# Mutations in a nanobody designed against a DUF6970 protein

The target is a DUF6970 domain-containing protein from Flavobacteriaceae.

Target sequence: MKTFLMFFSVIFLTSCPANTAFIESDCNVEVPIEDLAWLKEIKTSFEQSTSVSKKKIIQYDYKNETVFLINSCDDCSDNLVTVYNCDKEVICEFGGIAGLNTCSDFEKEAINEKILWEN

Starting nanobody, numbered sequentially along the chain: QVQLQESGGGLVQPGGSLRLSCAASGFTFSKSTMSWVRQAPGEGREWVSVIMAPRGPTYYVDSVKGRFTIARDNVKNTLYLLMDSLKSDDTAVYYCAKHEHDPGKPAGFYWGQGTQVTVSS

Co-folded model of the target and the binder:
Amino acid sequence: MKTFLMFFSVIFLTSCPANTAFIESDCNVEVPIEDLAWLKEIKTSFEQSTSVSKKKIIQYDYKNETVFLINSCDDCSDNLVTVYNCDKEVICEFGGIAGLNTCSDFEKEAINEKILWEN
Amino acid sequence: QVQLQESGGGLVQPGGSLRLSCAASGFTFSKSTMSWVRQAPGEGREWVSVIMAPRGPTYYVDSVKGRFTIARDNVKNTLYLLMDSLKSDDTAVYYCAKHEHDPGKPAGFYWGQGTQVTVSS
């Protein structure tokens, strides 16, 4: 009688708890343009402007965070476009007559565009 | 009133080095993003380098990477551009620029007067 004892090494693949990248959805507020005081201040400044320039405030997801693109004069040659995180820290800057670009991947990698305000 | 005054330009041979300085006043220098921008004869302005505030990553145009270094001294309110391995294509007027982020003001730049850099054999 052949008794073949196969030692099955059960490899326990212990999955670590899913370490999801930190995702800050809408900066943990319901309405970022109203609930983030610094962002509302920018909107109010744009609404009170006497300039006829085209202005925009746009939300994106970029590198696993909520970010806000501020364009104060879309039709100006010297316009500086600024991208802020939830804490009003500058993440990206684009434009001016000198062609500044500190985020070459933004156009490709920014997703979930939401126009929060425009004139 | 924002004031920017560049210095340290001059004539240098290819492969040489220069240090540009920009004395700044009329704003909180340590909290301001600052740039170097250059303009060659008959050309538009070209962005060269930026040092961001307050947590200052630096960025460079590809043509100067590894040769130029942007630095700031927040005690002296002075911006620097350390230029090594200079080439004739680096010949330009170099401007210091302060970035304007205040939403109550037009977004853009405040400019200095410029300093001439000439790289010629």
């Amino acid at each position: 009688m052949k008794t073949f004892l196969m030692f099955f090494s059960v490899i326990f693949l212990t999955s670590c708890p899913a370490n999801t990248a930190f995702i800050e959805s809408d900066c943990n507020v319901e309405v970022p343009i109203e609930d983030l005081a610094w962002l509302k201040e920018i909107k109010t400044s744009f609404e009170q402007s006497t300039s006829v320039s085209k202005k925009k405030i746009i939300q994106y997801d970029y590198k696993n965070e909520t970010v806000f693109l501020i364009n104060s004069c879309d039709d100006c040659s010297d316009n500086l476009v600024t991208v802020y995180n939830c804490d009003k820290e500058v993440i990206c800057e684009f434009g001016g007559i000198a062609g500044l670009n500190t985020c070459s991947d933004f156009e490709k990698e920014a997703i979930n565009e939401k126009i929060l305000w425009e004139n | 009133q924002v004031q920017l005054q560049e210095s340290g330009g001059g004539l240098v041979q290819p492969g040489g080095s220069l240090r540009l300085s920009c004395a700044a006043s009329g704003f909180t220098f340590s909290k301001s993003t600052m740039s170097w921008v250059r303009q060659a004869p008959g050309e538009g302005r070209e962005w060269v380098s930026v040092i961001m505030a307050p947590r200052g990553p630096t960025y460079y145009v590809d043509s100067v990477k590894g040769r130029f270094t942007i630095a700031r001294d927040n005690v002296k309110n002075t911006l620097y551009l350390l230029m090594d391995s200079l080439k004739s294509d680096d010949t330009a007027v170099y401007y210091c620029a302060k970035h304007e982020h205040d939403p109550g003001k037009p977004a853009g730049f405040y400019w200095g007067q410029g300093t001439q850099v000439t790289v010629s054999s």

All structures and changes in binding are computed predictions, and none has been checked by experiment.

## p.Tyr59Gln and p.Pro103Leu

In the starting design, the first reference, CDR2 Tyr59 rests on target Thr102, while CDR3 Pro103 contacts target Ile42 and makes a backbone hydrogen bond to Ser45. The mutations are predicted to be tolerated, with little net change, so the reference stays. Gln59 keeps the Thr102 contact and hydrogen-bonds to its backbone. Leu103 meets target Glu41 and Ile42 but loses the Ser45 bond, so gain and loss may cancel.

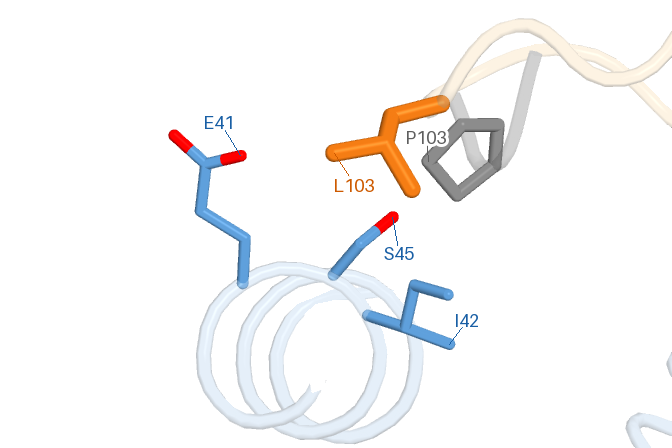
Close-up of p.Pro103Leu, with the old side chain gray, the new one orange and target Glu41, Ile42 and Ser45 blue. The close-ups each come from a single predicted structure, whose polar contacts are dashed; the text counts only contacts that most of the models share.

## p.His99Asp and p.Pro103Thr

Binder His99, in CDR3, hydrogen-bonds to target Glu93, and binder Pro103 lies against the target helix bearing Ile42 and Ser45. This pair is predicted to be severely damaging. The candidate cannot be placed reliably, leaving its contacts unknown. Repulsion between Asp99 and the acidic Glu93 is plausible, although Thr103 may contribute.

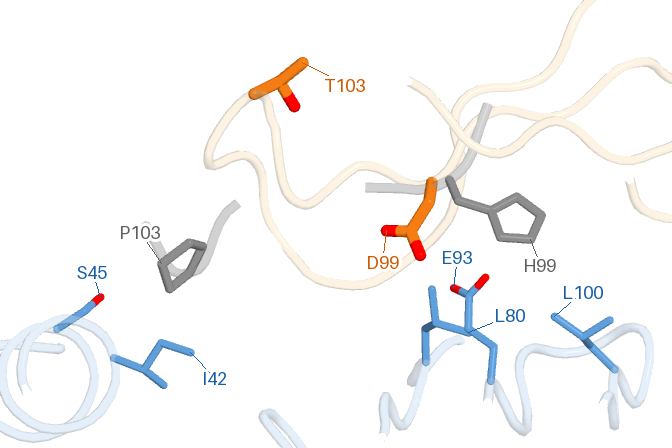
The p.His99Asp and p.Pro103Thr candidate laid onto the reference pose, with target Ile42, Ser45 and Glu93.

## p.His101Phe and p.Ala107Val

In CDR3, His101 lies against target Glu93 and hydrogen-bonds to it, whereas Ala107 only grazes target Ser72, Asn79 and Leu80. By the model, the candidate is far less likely to bind, and no dependable arrangement emerges. Phenylalanine cannot make histidine's side-chain hydrogen bond, and valine might crowd its neighbors, but their effects are not separated.

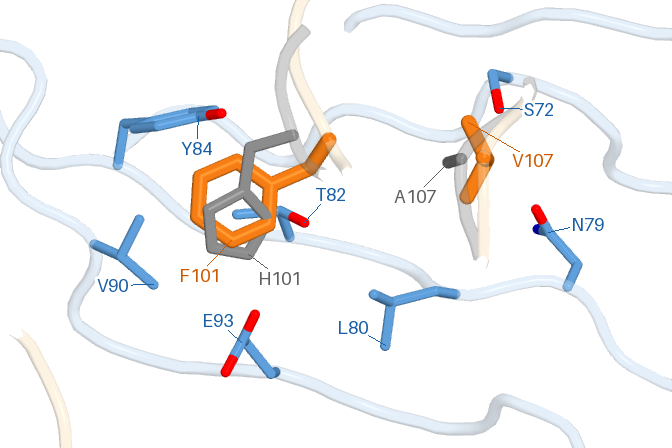
Mutations p.His101Phe and p.Ala107Val near target Ser72, Asn79, Leu80 and Glu93.

## p.Val50Gln and p.Tyr59Asp

CDR2 residues Val50 and Tyr59 sit against a target loop, at Leu100 and Thr102 respectively. Replacing both is predicted to destabilize the complex greatly, and the new geometry is uncertain. Glutamine puts a polar group beside leucine, and aspartate trades an aromatic surface for a negative charge. Since Gln59 is tolerated in the first candidate, loss of the ring alone seems an insufficient explanation.

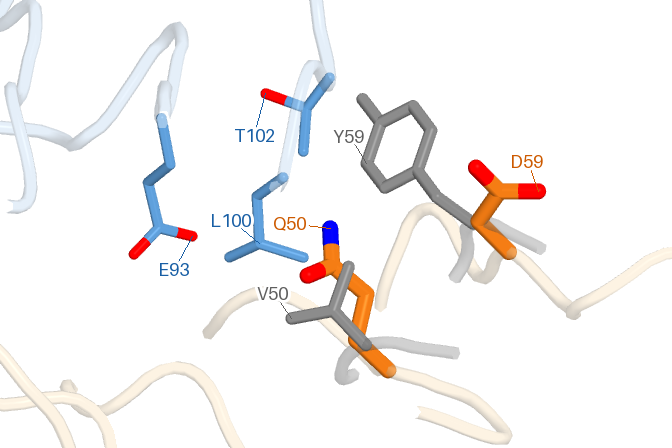
Mutations p.Val50Gln and p.Tyr59Asp with target Glu93, Leu100 and Thr102.

## p.Phe109Leu

The ring of CDR3 Phe109 covers target Leu80 and Gly96. Leucine here is predicted to be damaging. It still reaches Leu80 but no longer Gly96, which suggests that hydrophobicity is not enough. A flat ring can lie over the backbone that glycine leaves exposed, and a smaller, branched side chain probably covers it less well.

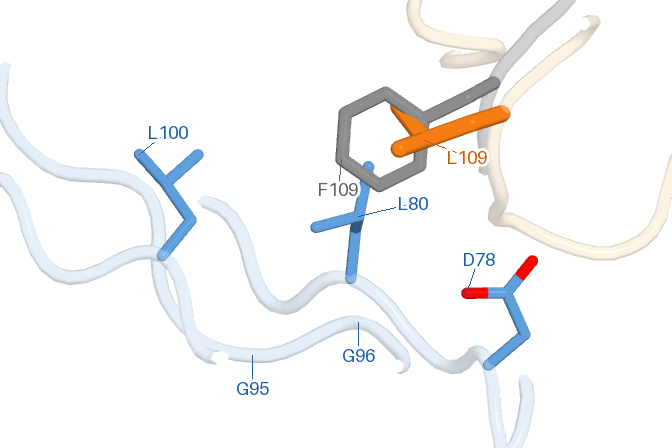
Mutation p.Phe109Leu beside target Leu80, Gly95, Gly96 and Leu100.

## p.Met52Leu and p.Pro103Lys

CDR2 Met52 contacts target Val90, and binder Pro103 engages target Ile42 and Ser45. Together the mutations are predicted to be advantageous, and this candidate becomes the reference.

Leu52 retains the Val90 contact, while Lys103 only brushes Ser45. The gains appear further along CDR3: Gly104 and Ala107 form backbone hydrogen bonds to target Ser49 and Ser72 respectively, and Pro106 meets target Cys73. Removing a rigid proline may let the loop settle differently, though neither mutation can be credited alone.

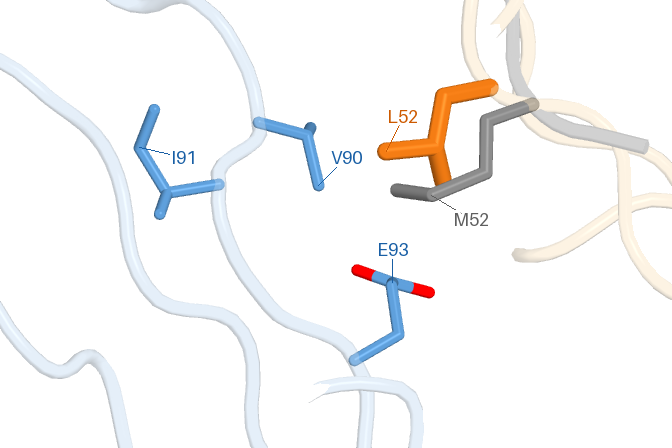
Mutation p.Met52Leu with target Val90, Ile91 and Glu93.

## p.Pro57Thr and p.Lys105Val

CDR2 Pro57 has no consistent partner on the target, and CDR3 Lys105 skims target Ser49, Ser51 and Ser72. The pair is predicted to stabilize the complex and is carried into the new reference.

Thr57 also lacks a lasting contact, but Val105 nestles against Ile42 and Phe46 on the target helix. The binder shifts, bringing its Val50 to target Thr102, its Pro54 to Glu89 and its Arg55 into a salt bridge with Glu65. Framework Trp47 loses contact with target Ile97 and Gly99 and its backbone bond to Ala98. Covering the helix's hydrophobic patch is the likeliest benefit, although an indirect effect of Thr57 remains possible.

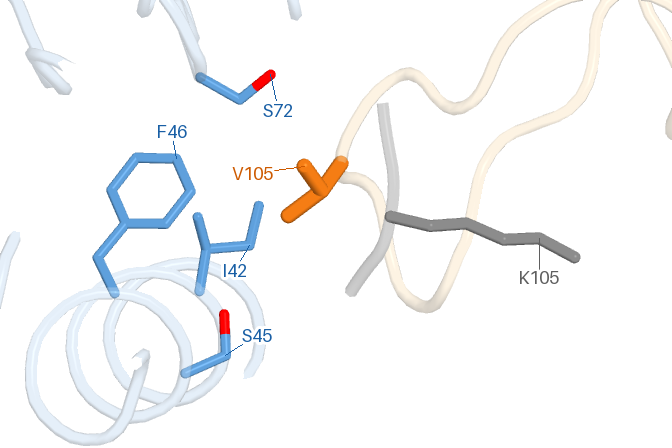
Mutation p.Lys105Val near target Ile42, Ser45 and Phe46, with the earlier binder laid onto the new pose.

## p.His101Ile

Binder His101 now rests on target Thr82 and hydrogen-bonds to both Thr82 and Glu93. Isoleucine is predicted to be highly damaging. It makes only glancing contact with target Thr82, Tyr84 and Glu93. Binder Lys103 also loses its packing and salt bridge with target Glu41, and binder Pro106 leaves target Val81. Histidine's polar ring appears to anchor CDR3 to the target strands, consistent with the earlier Phe101 candidate.

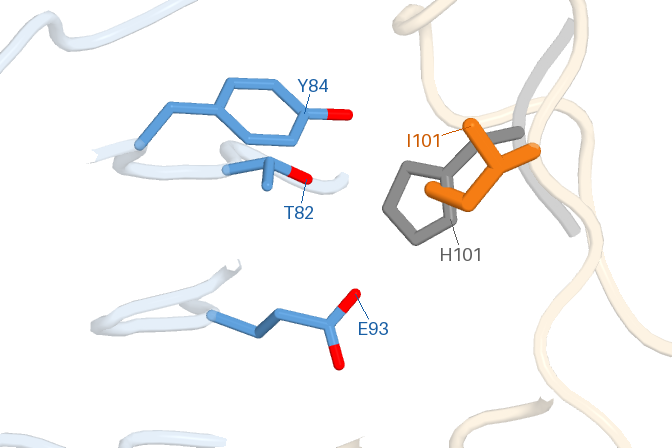
Mutation p.His101Ile facing target Thr82, Tyr84 and Glu93.

## p.Thr33Arg and p.Val105Leu

CDR1 Thr33 scarcely reaches target Val90 and Glu93, while binder Val105 sits on target Ile42 and Phe46. The model finds this candidate much less likely to bind and gives it no trustworthy placement. Both replacements are larger, so crowding at either site could be responsible.

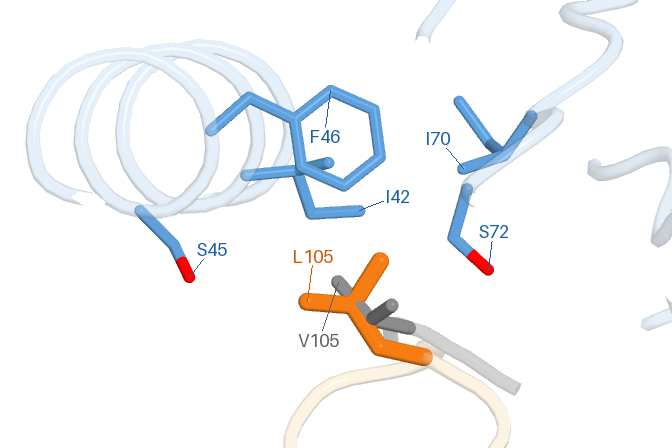
Mutation p.Val105Leu among target Ile42, Phe46 and Ile70.

## p.His99Lys and p.His101Phe

Both binder histidines hydrogen-bond to target Glu93, and His101 also bonds to target Thr82. A large destabilization is predicted, with no clear binding geometry. Lysine could in principle pair with glutamate, but it does not rescue a candidate carrying Phe101. The site may need precisely positioned hydrogen bonds more than positive charge.

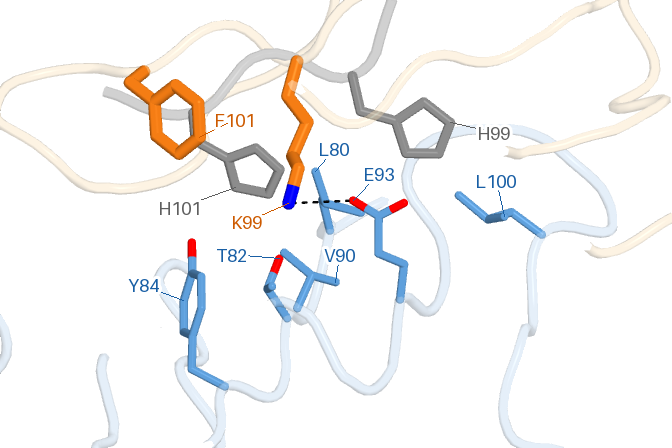
Mutations p.His99Lys and p.His101Phe with target Leu80, Thr82, Tyr84 and Glu93.

## p.Pro106Val

CDR3 Pro106 is seated against target Ile70, Leu80, Val81 and Thr82. Valine is predicted to destabilize the complex severely. It contacts target Cys73 instead, and its neighbors are disturbed: binder Gly104 loses a backbone bond to target Tyr84, and binder Val105 leaves target Ile42. New contacts, including the backbone bond from binder Trp47 to target Ala98, do not compensate. Proline probably both fits this surface and holds the loop in shape.

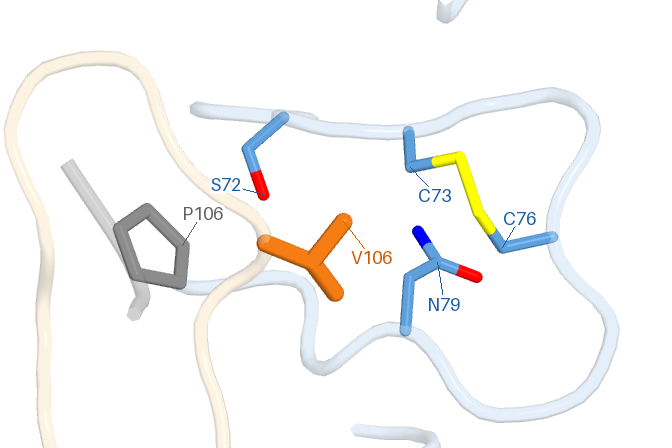
Mutation p.Pro106Val near target Ser72, Cys73, Cys76 and Asn79, with the earlier binder laid onto the new pose.

## p.Arg55Pro and p.Phe109Glu

CDR2 Arg55 forms salt bridges with target Glu65 and Glu89, and binder Phe109 lies on target Leu80. The combination is predicted to be strongly damaging. Pro55 hardly meets Glu89, Glu109 only skirts target Leu80, Gly96 and Ile97, and binder Lys103 loses its salt bridge to target Glu41. Lost charge pairing and a carboxylate on a nonpolar surface are both likely costs, in unknown proportion.

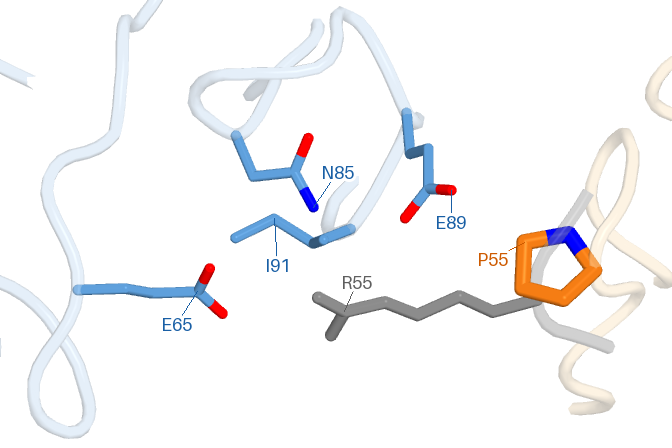
Mutation p.Arg55Pro with target Glu65, Asn85 and Glu89.

## p.Thr33Lys

Binder Thr33, in marginal contact with target Val90 and Glu93, is now changed alone. With lysine, the nanobody is far less likely to bind by the model, and its position on the target is unresolved. Despite the nearby glutamate, a long cationic side chain seems not to fit, which could also explain the Arg33 candidate.

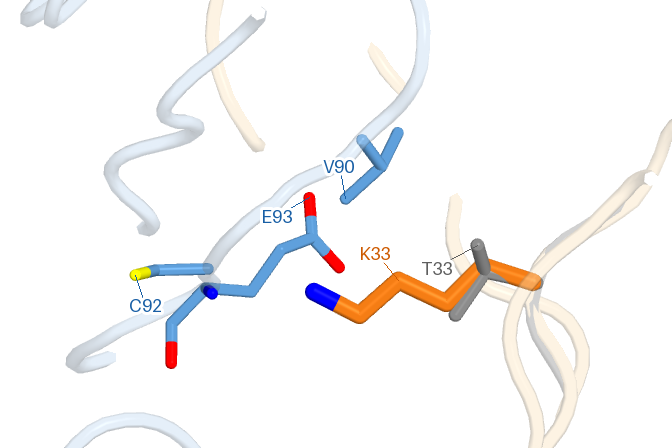
The p.Thr33Lys candidate laid onto the reference pose, with target Val90, Cys92 and Glu93.

## p.Thr33Asn

The same binder threonine, at the fringe of target Val90 and Glu93, gives way to a short amide. This mutation is predicted to be advantageous and defines the new reference.

Asn33 hydrogen-bonds to Glu93, joining binder His99 and His101 around that carboxylate. Binder Trp47 regains target Ile97, Gly99 and the backbone bond to Ala98, while the binder's Val50, Pro54 and Arg55 release target Thr102, Glu89 and Glu65 respectively. Asparagine appears to bring a donor within reach without the length of lysine or arginine.

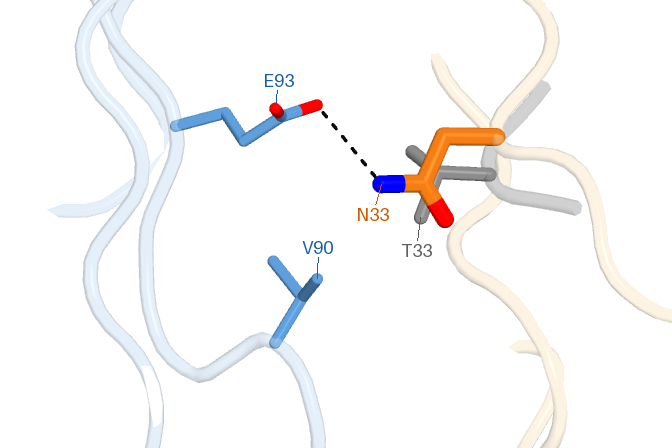
Mutation p.Thr33Asn beside target Val90 and Glu93.

## p.Asn33Leu and p.Phe109Leu

Binder Asn33 bonds to target Glu93, and binder Phe109 now spans target Leu80, Gly96, Ile97 and Leu100. The two leucines are predicted to destabilize the complex. Leu33 exchanges the hydrogen bond for contact with target Val90, Leu109 merely grazes Leu80, and framework Val37 and Trp47 move from target Ile97 to Ala98. Because Leu109 alone is unfavorable in the starting design, the share due to Leu33 is unclear.

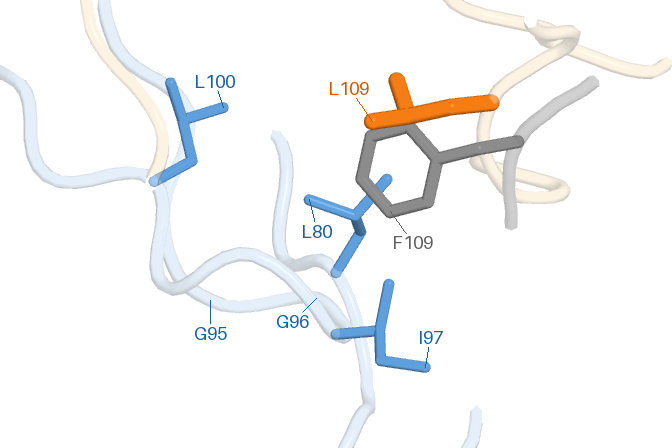
Mutation p.Phe109Leu with target Leu80, Gly96, Ile97 and Leu100.

## p.Asn33Ile and p.Phe109Val

Here β-branched residues replace the binder amide that bonds to target Glu93 and the ring that bridges target Leu80 and the Gly96 loop. By the model, this candidate is less likely to bind. Ile33 leans on target Val90, Val109 keeps only Leu80, and binder Val37 loses target Ile97. Aliphatic side chains again seem unable to replace the hydrogen bond and the ring's coverage.

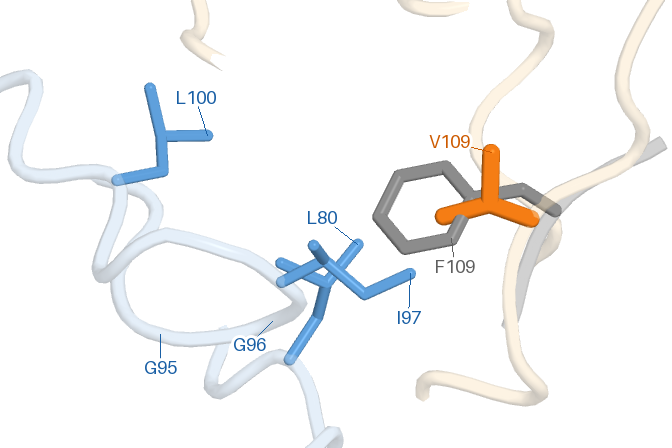
Mutation p.Phe109Val with target Leu80, Gly96, Ile97 and Leu100.

## p.Asn33Thr and p.Lys103Pro

Binder Asn33, bonded to target Glu93, and binder Lys103, resting on target Glu41, revert to their starting identities. The reversions are predicted to be severely damaging. Thr33 loses the hydrogen bond, while Pro103 returns to target Ile42 and Ser45. Framework Val37 and Trp47 both leave target Ile97. Either the missing bond or a stiffer loop could underlie the loss.

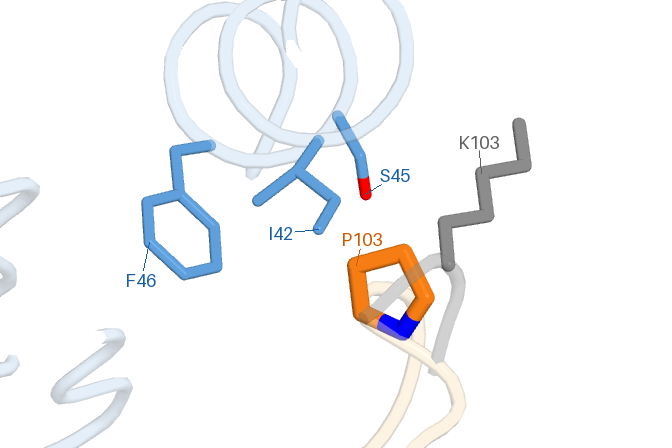
Mutation p.Lys103Pro near target Ile42, Ser45 and Phe46, with the earlier binder laid onto the new pose.

## p.Lys103Pro

Binder Lys103, which contacts target Glu41, reverts while Asn33 stays. This change alone is predicted to destabilize the complex greatly. Pro103 recovers target Ile42 and the backbone bond to Ser45, but binder Gly104 loses its bond to target Tyr84, and the framework again slips from target Ile97 to Ala98. Proline probably constrains CDR3 unfavorably. Lysine's charge near Glu41 may also matter, since the earlier Leu103 candidate lacks this proline yet shows no gain.

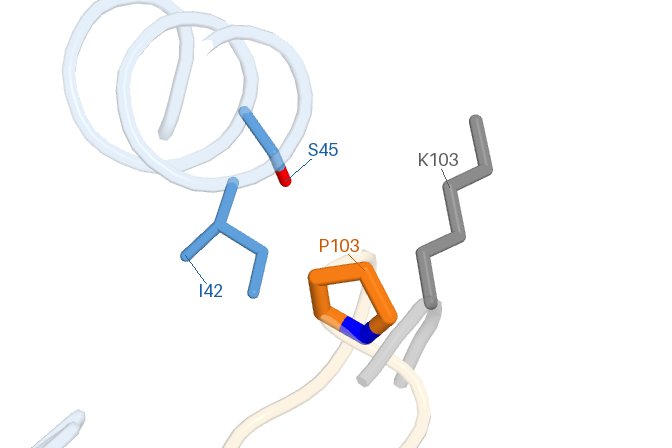
Mutation p.Lys103Pro beside target Ile42 and Ser45, with the earlier binder laid onto the new pose.

## The design with p.Thr33Asn, p.Met52Leu, p.Pro57Thr, p.Pro103Lys and p.Lys105Val

The best design overall carries these five mutations. By the model, it is far more likely to bind than the starting nanobody, and its interface is predicted with confidence.

Final sequence: QVQLQESGGGLVQPGGSLRLSCAASGFTFSKSNMSWVRQAPGEGREWVSVILAPRGTTYYVDSVKGRFTIARDNVKNTLYLLMDSLKSDDTAVYYCAKHEHDKGVPAGFYWGQGTQVTVSS

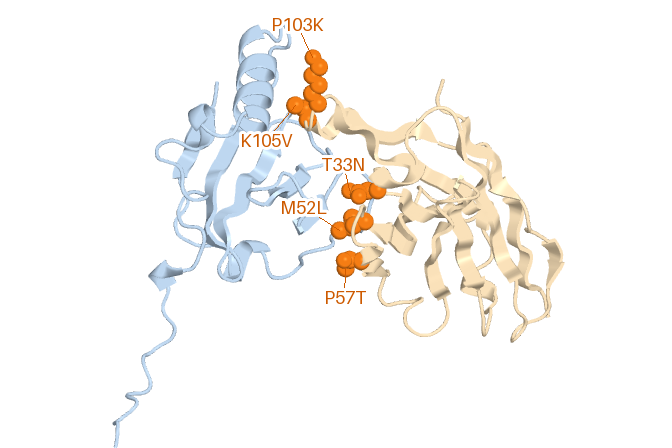
The whole final complex, with the target pale blue, the binder pale orange and side chains that differ from the start as orange spheres.

The predictions favor compact hydrogen-bonding side chains around target Glu93: binder Asn33, His99 and His101, the last also bonding to target Thr82. Nonpolar contacts surround this polar center. Binder Val105 covers target Ile42 and Phe46, binder Pro106 fits against target Ile70, Leu80 and Thr82, and binder Leu52 meets target Val90. An aromatic ring at binder position 109 spans target Leu80 and the loop from Gly96 to Leu100, a loop also held by framework Val37, Trp47 and Trp111, which are not varied. Basic side chains appear to suit the flanking glutamates, with binder Arg55 at target Glu89 and binder Lys103 at target Glu41.

Single mutations in the binder argue against lysine at 33, isoleucine at 101, proline at 103, valine at 106 and leucine at 109. Paired mutations suggest, less firmly, avoiding acidic residues at 59, 99 and 109. Overall, the model favors a binder that reaches target Glu93 with short polar groups, covers the neighboring hydrophobic patches and keeps proline in CDR3 at 106 but not at 103.